# A helical minibinder against a Pasteurellaceae G domain-containing protein

The target, a G domain-containing protein from Pasteurellaceae, has the sequence: MKKVIIGFYGAANNGKTNSLNELINFFDHSKNPNNFSNKDKLECFDYNGIKLGITTDGDYKETISQNIQTLIKKKCDIIVTACRTKGETHDAINSYKKDYDIHYITCPYLYGVEGSQPNEEKLKKLYFSSAVFVKSYIDQLLK

The starting design, an 81-residue minibinder, has the sequence: QEEEDDEEDEEEIKQIEKQLEQLLEEVKNNPSLYPKAISILLEARKTVVKKDKKLSEKDKARVLNMIMMVLYEIYEIKEQQ

Predicted complex (target, then binder):
């Protein structure tokens, strides 16, 4: 399988961290990322014969570069990282294009519901659904 | 002219909503369709994000939210099996 980096992109505070925390919950059988929801997370999991790395801090190029290097050292085959919609965070991710297939997935909140606000219950479902989408995307890559 | 575009967009959104409701009902009646339903939803989302659809950004957000809510419902069905 060729190695992949997935950039999960959106503006700051657009729900990227919450969505990727839900993704970590899919793979973390032990516990309770809710106790760490406001902190940076970098996790690596064995999944279907590959190593899957997930990192939630995506606002700055330097942080993204450090976290990707950490996940590469952990031998991750698929890396999911938060990033901004454009700019230096994409440059950091794209710098790996010689050795990795680069994919980008929008965080649904980027297209915001101008004049319409989801209530808190719907927001939680949307975060969870974003995680299901990313997981399903990964599953199709592994077919 | 904008009135015609708005009516056309609203009708397209209604057709998308109907198709999503039908997909959800099919999975409710036959949960083994889950993998096929996921593939359909992934492709639908790619189509909505592409520039070749003439939906406004507001209407794209509406459709994306509908797709994500159907994905949530289908996942809930899978978990109960």
């Amino acid at each position: 399988m060729k190695k992949v980096i997935i950039g999960f992109y959106g503006a700051a505070n657009n729900g990227k961290t919450n969505s990727l925390n839900e993704l970590i919950n899919f793979f973390d059988h032990s516990k309770n990322p809710n106790n760490f929801s406001n902190k940076d997370k970098l996790e690596c999991f064995d999944y279907n014969g590959i190593k899957l790395g997930i990192t939630t801090d995506g606002d700055y190029k330097e942080t993204i570069s450090q976290n990707i290097q950490t996940l590469i050292k952990k031998k991750c085959d698929i890396i999911v990282t938060a990033c901004r919609t454009k700019g230096e965070t994409h440059d950091a991710i794209n710098s790996y294009k010689k050795d990795y297939d680069i994919h980008y997935i929008t965080c649904p909140y980027l297209y915001g519901v101008e004049g319409s606000q989801p209530n808190e219950e719907k927001l939680k479902k949307l975060y969870f659904s974003s995680a299901v989408f990313v997981k399903s995307y990964i599953d199709q890559l592994l077919k | 002219q904008e009135e015609e575009d708005d009516e056309e967009d609203e009708e397209e959104i209604k057709q998308i909503e109907k198709q999503l409701e039908q997909l959800l009902e099919e999975v409710k009646n036959n949960p083994s369709l889950y993998p096929k339903a996921i593939s359909i939803l992934l492709e639908a989302r790619k189509t909505v994000v592409k520039k070749d659809k003439k939906l406004s950004e507001k209407d794209k957000a509406r459709v994306l939210n509908m797709i994500m809510m159907v994905l949530y419902e289908i996942y809930e069905i899978k978990e109960q099996q």

The site centers on a target helix that presents Lys125, Leu126, Phe128, Ser129, Val132, Phe133, Ser136 and Gln140. Phe26 lies alongside it, as do a strand bearing Thr106 and the loop that follows. The binder meets this surface with Ser39, Leu42 and Arg45 of its helix 2, and Ala61, Met68, Met69, Leu71, Tyr72 and Tyr75 of its helix 3.

All structures and binding effects described here are computed, and none is measured. Each candidate is made from the parent, the best design up to that point, and is compared with it.

## Helix 3 and outlying positions

The model predicts that L71Y greatly weakens the interface. The parent's Leu71 rests against Val132 and Phe133 of the target, whereas the tyrosine candidate cannot be placed on the target with confidence. A rigid ring with a polar tip is probably too much to fit between the facing helices, and leucine stays.

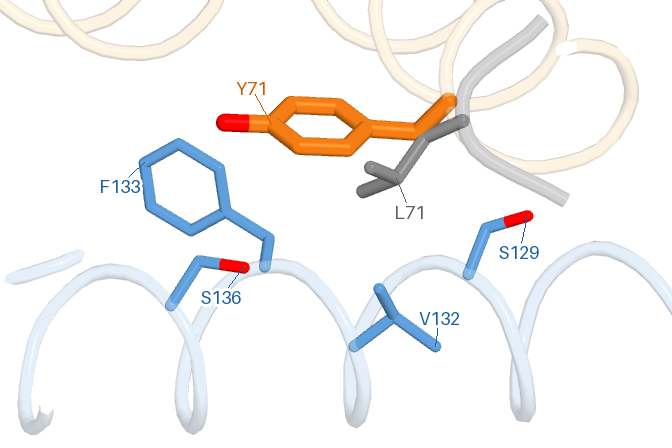
L71Y near target Ser129, Val132, Phe133 and Ser136, with the old side chain gray, the new one orange and target residues blue. Throughout, dashed lines are the polar contacts of just the one model drawn; some don't hold up in repeat predictions, and the text doesn't count them.

For N30D, the computed binding verdict is neutral. Binder position 30 lies in a loop, where neither asparagine nor aspartate keeps hold of the target. Binder Arg62 picks up a contact with target Val113, but to no evident benefit, and the mutation is not kept.

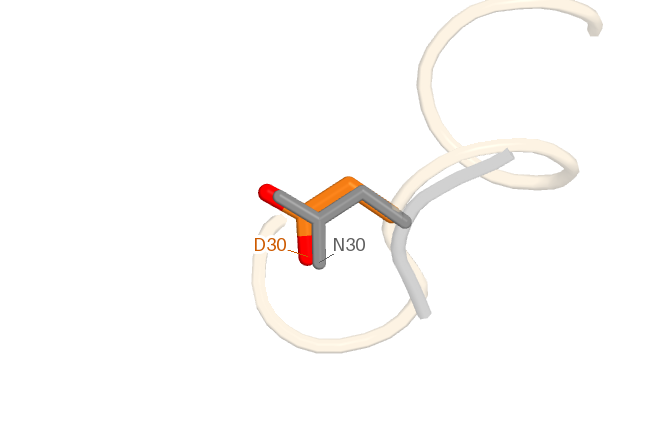
N30D, with no target residue near enough to be drawn.

N65R reads as a large predicted loss in affinity. Asn65 of the binder only grazes target Leu126, yet arginine here leaves the model without a reliable binding arrangement. The long, positive side chain may be crowded, or repelled by the target's nearby Lys122. The mutation is dropped.

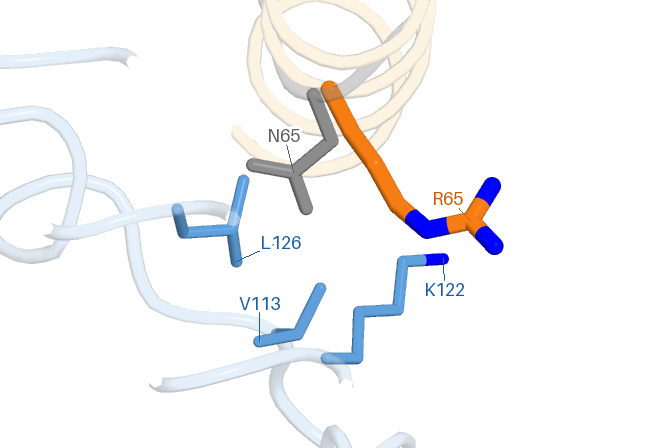
N65R laid onto the parent's pose, near target Val113, Lys122 and Leu126.

According to the model, M69S weakens the interface. The binder's Met69 lies against target Lys125 and Leu126, its flexible, nonpolar chain a good match for leucine and for the hydrocarbon stem of lysine. Serine is presumably too short and polar to cover that surface. The candidate's placement becomes uncertain, and methionine remains.

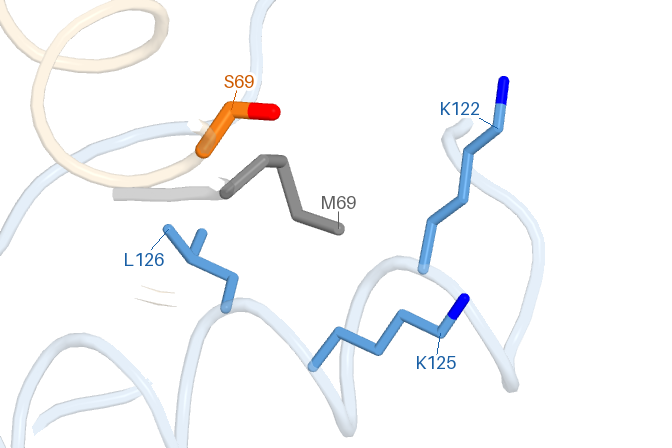
M69S beside target Lys122, Lys125 and Leu126.

The predicted verdict on Y72E is strongly unfavorable. In the parent, the ring of Tyr72 sits against target Lys125 and Phe128; with glutamate, no dependable complex emerges. Although glutamate could in principle pair with the lysine, that prospect apparently cannot replace a broad aromatic face. Tyrosine stays.

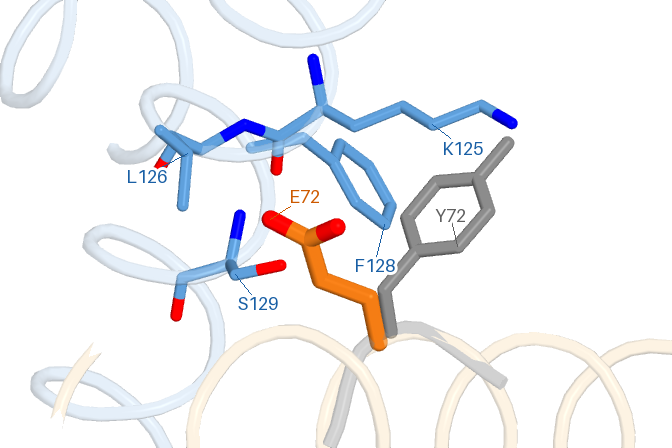
Y72E laid onto the parent's pose, near target Lys125, Leu126, Phe128 and Ser129.

D5E is expected to make no real difference to affinity. The mutation lengthens an acidic side chain in the binder's helix 1, and neither version makes lasting contact with the target. The parent is unchanged.

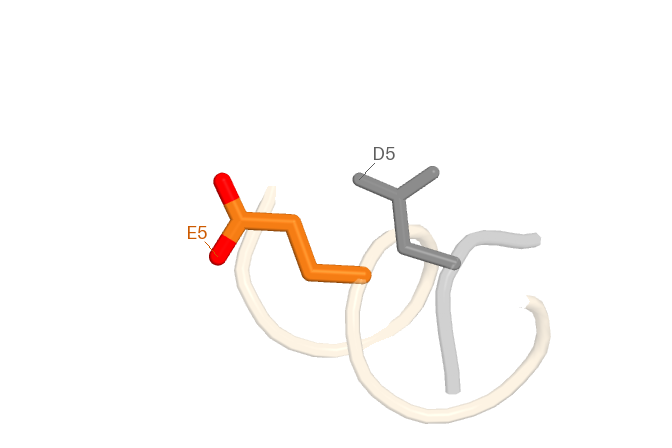
D5E, with no target residue within drawing range.

In the model, Y75E severely weakens the interface. Binder Tyr75 covers a hydrophobic patch formed by target Phe26, Phe128 and Val132, and the glutamate candidate has no trustworthy docked structure. The likely cause is that ring packing is lost while a charge is brought to a surface with nothing to compensate it. This mutation is also discarded.

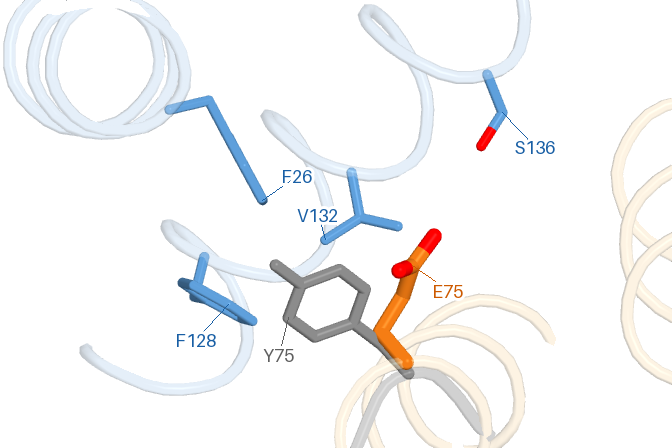
Y75E laid onto the parent's pose, near target Phe26, Phe128, Val132 and Ser136.

## The surface around target Ser129

For M68L and L71V together, the computed verdict is favorable. The binder's Met68 touches target Ser129 and Ser130, with a backbone hydrogen bond to Ser129. Leu68 preserves all of this and also reaches Pro108 and Leu126. Val71 keeps leucine's contacts with target Val132 and Phe133 while adding Ser129. Elsewhere, binder Leu42 meets target Tyr137, binder Arg45 meets Ile105, and binder Arg62 meets Val113.

Compact, branched side chains may let the helices settle together more closely, which would agree with the poor showing of tyrosine at position 71. Neither mutation is tested alone, so the credit belongs to the pair. This candidate becomes the parent.

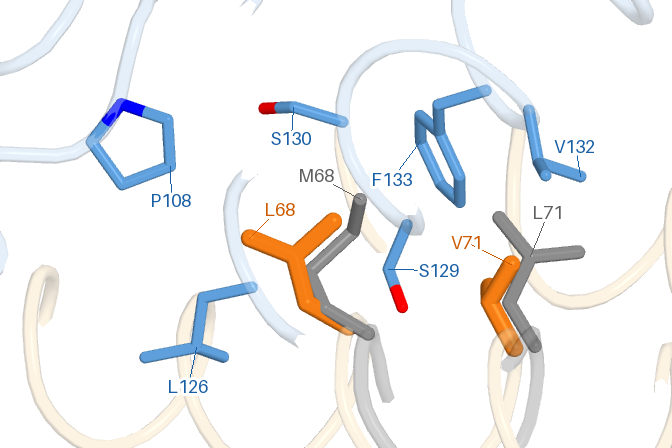
M68L and L71V against target Pro108, Leu126, Ser129, Ser130, Val132 and Phe133.

## Helix 2 and the neighboring strand

The pair S39E and R45H reads as a predicted gain in affinity. At binder position 39, serine's hydrogen bond to target Gln140 gives way to a salt bridge between the longer glutamate and target Lys143. The parent's Arg45 leans on target Ile105 and Phe133. His45 keeps Phe133, lies against Thr106 and hydrogen-bonds to its backbone, as arginine does in the starting design. Binder Val71 loses touch with Phe133.

The charge pairing and the compact ring against the strand are both plausible contributors, but their effects cannot be separated. Both mutations pass into the new parent.

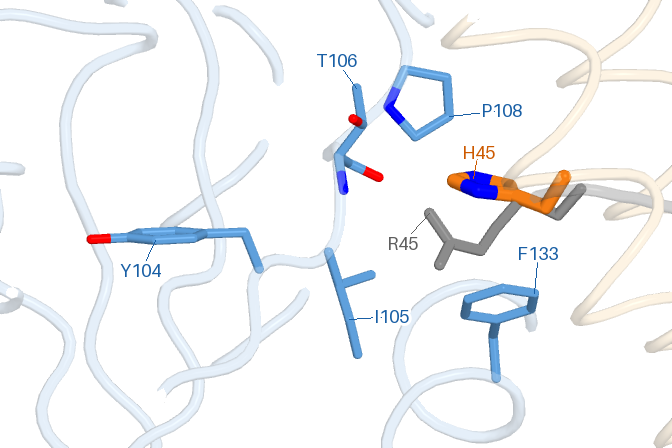
R45H among target Tyr104, Ile105, Thr106, Pro108 and Phe133.

The model predicts that Y34F with I38R greatly weakens the interface. Binder Tyr34 only brushes target Val132 and Ser136, and phenylalanine loses even that. Ile38 and its arginine replacement both have just a glancing contact with target Ser136. These small differences do not explain so large a loss. The binder's own packing might be disturbed, but neither mutation can be singled out, and both are dropped.

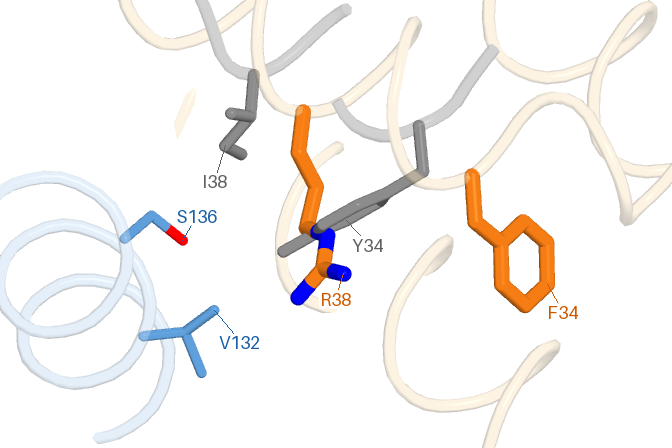
Y34F and I38R near target Val132 and Ser136.

On V49K, the modelled binding verdict is unfavorable. Binder Val49 rests on target Thr106, whereas lysine gives up that contact and hydrogen-bonds to target Tyr9. In helix 3, the binder's Leu68 loses target Leu126, and Met69 loses both Lys125 and Leu126. The long side chain seems to shift the binder, costing more in packing than the new bond returns. The mutation is not adopted.

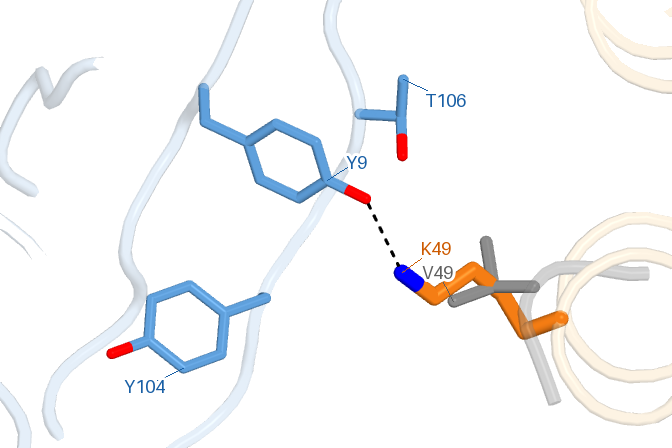
V49K near target Tyr9, Tyr104 and Thr106, with the parent laid onto the new pose.

V49T is expected to bring a gain in affinity. Threonine has nearly the shape of valine and keeps the contact with target Thr106. Binder Lys58 now reaches target Val113, while binder Met69 slips away from Lys125. A small, branched side chain with a hydroxyl may suit this partly polar edge, although no new hydrogen bond appears at position 49 to account for the gain. This candidate takes over as the parent.

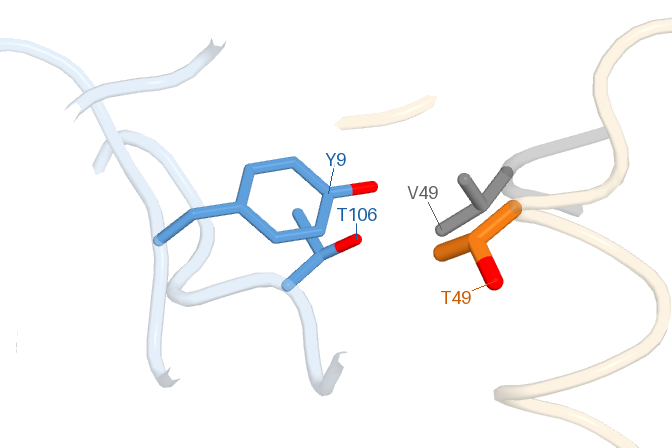
V49T beside target Tyr9 and Thr106.

By the model's account, L42F sharply weakens the interface. Leucine and phenylalanine at this binder position touch the same target residues: Phe133, Ser136, Tyr137 and Gln140. Elsewhere, binder Met69 regains target Lys125 and binder Val71 regains Phe133, while binder Lys58 loses Val113. The contacts offer no clear explanation, though the larger, flatter ring may fit the same hollow less comfortably. Leucine is retained.

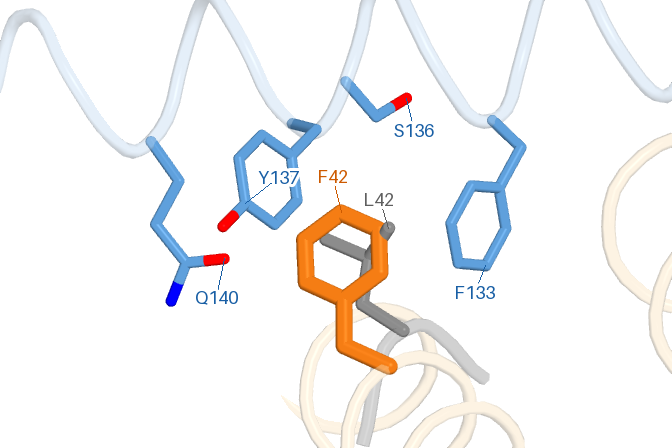
L42F against target Phe133, Ser136, Tyr137 and Gln140.

## Around target Pro108, Leu126 and Phe133

The computed verdict on N65I is favorable. In the current parent, Asn65 skims target Pro108, Tyr109, Leu110 and Leu126. Isoleucine makes similarly light contacts and extends them to Val113. Because these neighbors are largely nonpolar, the gain may come from replacing an amide that prefers water with a modest hydrocarbon group. That inference also fits the large loss with charged arginine in an earlier parent. Ile65 is carried forward.

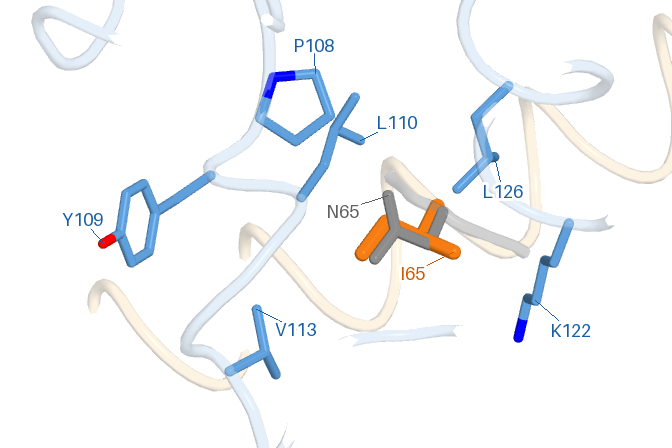
N65I among target Pro108, Tyr109, Leu110, Val113, Lys122 and Leu126.

L41F combined with M69H reads as a large predicted loss in affinity. Binder position 41 stays at the fringe of target Phe133 with either side chain. Met69, however, lies along target Lys122, Lys125 and Leu126 in this parent, and histidine holds none of them. The binder's Leu68 also loses its backbone hydrogen bond to target Ser129, binder Val71 loses Ser129, and binder Leu42 loses Ser136.

New contacts from the binder's His45, Leu68 and Val71 to target Ile105, Ser130 and Phe133, respectively, do not make up the difference. The earlier serine result makes the removal of methionine a reasonable suspect, but L41F may share responsibility. Neither mutation is kept.

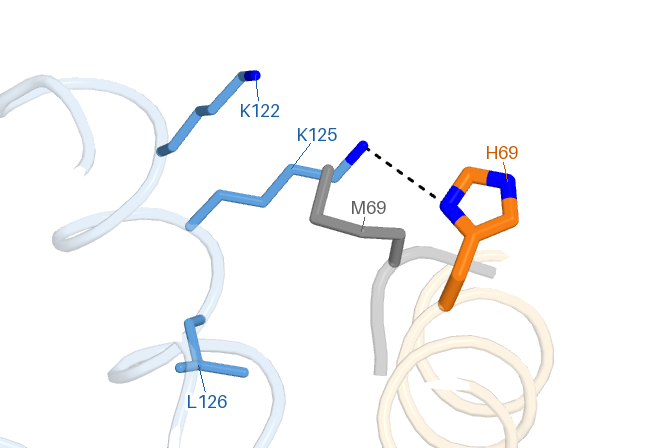
M69H near target Lys122, Lys125 and Leu126.

The model predicts that A61D leaves the interface about as strong as before. Binder Ala61 is only loosely adjacent to target Pro108, Tyr109 and Val113. Aspartate presses against Pro108 and hydrogen-bonds to the backbone of Tyr109, while binder Val71 loses target Ser129. The new bond may merely repay the cost of drawing a carboxylate partly out of water. Alanine stays.

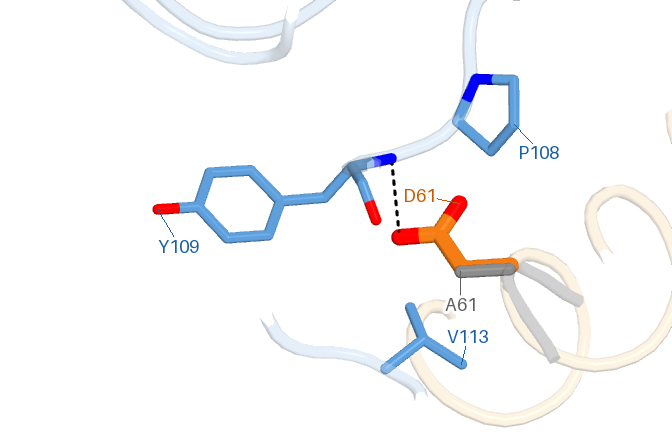
A61D beside target Pro108, Tyr109 and Val113.

## The interface as a whole

The best design overall carries S39E, R45H, V49T, N65I, M68L and L71V. It is predicted to bind far better than the starting design, and its interface is modelled with confidence.

Its sequence is: QEEEDDEEDEEEIKQIEKQLEQLLEEVKNNPSLYPKAIEILLEAHKTVTKKDKKLSEKDKARVLIMILMVVYEIYEIKEQQ

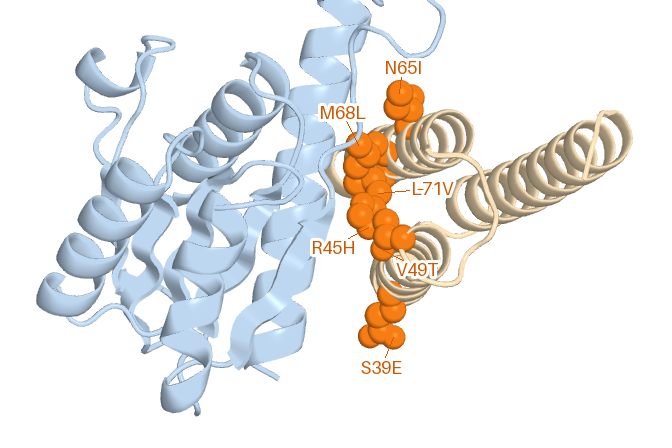
The final complex, with the target pale blue, the binder pale orange and side chains that differ from the start shown as orange spheres.

The predictions favor a binder whose helix 3 lays nonpolar side chains along the target's helix. Tyrosines at binder positions 72 and 75 cover target Phe128, together with Lys125 on one side and Phe26 and Val132 on the other. Methionine at 69 spans target Lys122, Lys125 and Leu126. Leucine at 68 and valine at 71 are favored as a pair around target Ser129, and isoleucine at 65 suits the nonpolar space beside the target's loop. The binder's Lys58, Arg62 and Leu64, none of them varied, extend the contact to target Val113, Thr106 and Pro108.

On helix 2, the predictions favor leucine at 42 against target Phe133 and Tyr137, with polar residues toward the margins. Glutamate at 39 and histidine at 45, introduced together, engage target Lys143 and the backbone of Thr106, and a small threonine at 49 rests on that same Thr106.

The changes to avoid, by these predictions, are aromatic bulk at 42 or 71, long positive side chains at 49 or 65, glutamate at 72 or 75, serine at 69, and the combinations Y34F with I38R and L41F with M69H. Conservative changes at the distant positions 5 and 30 offer nothing. Across this site, side chains of fitting size and polarity appear to matter more than an extra hydrogen bond.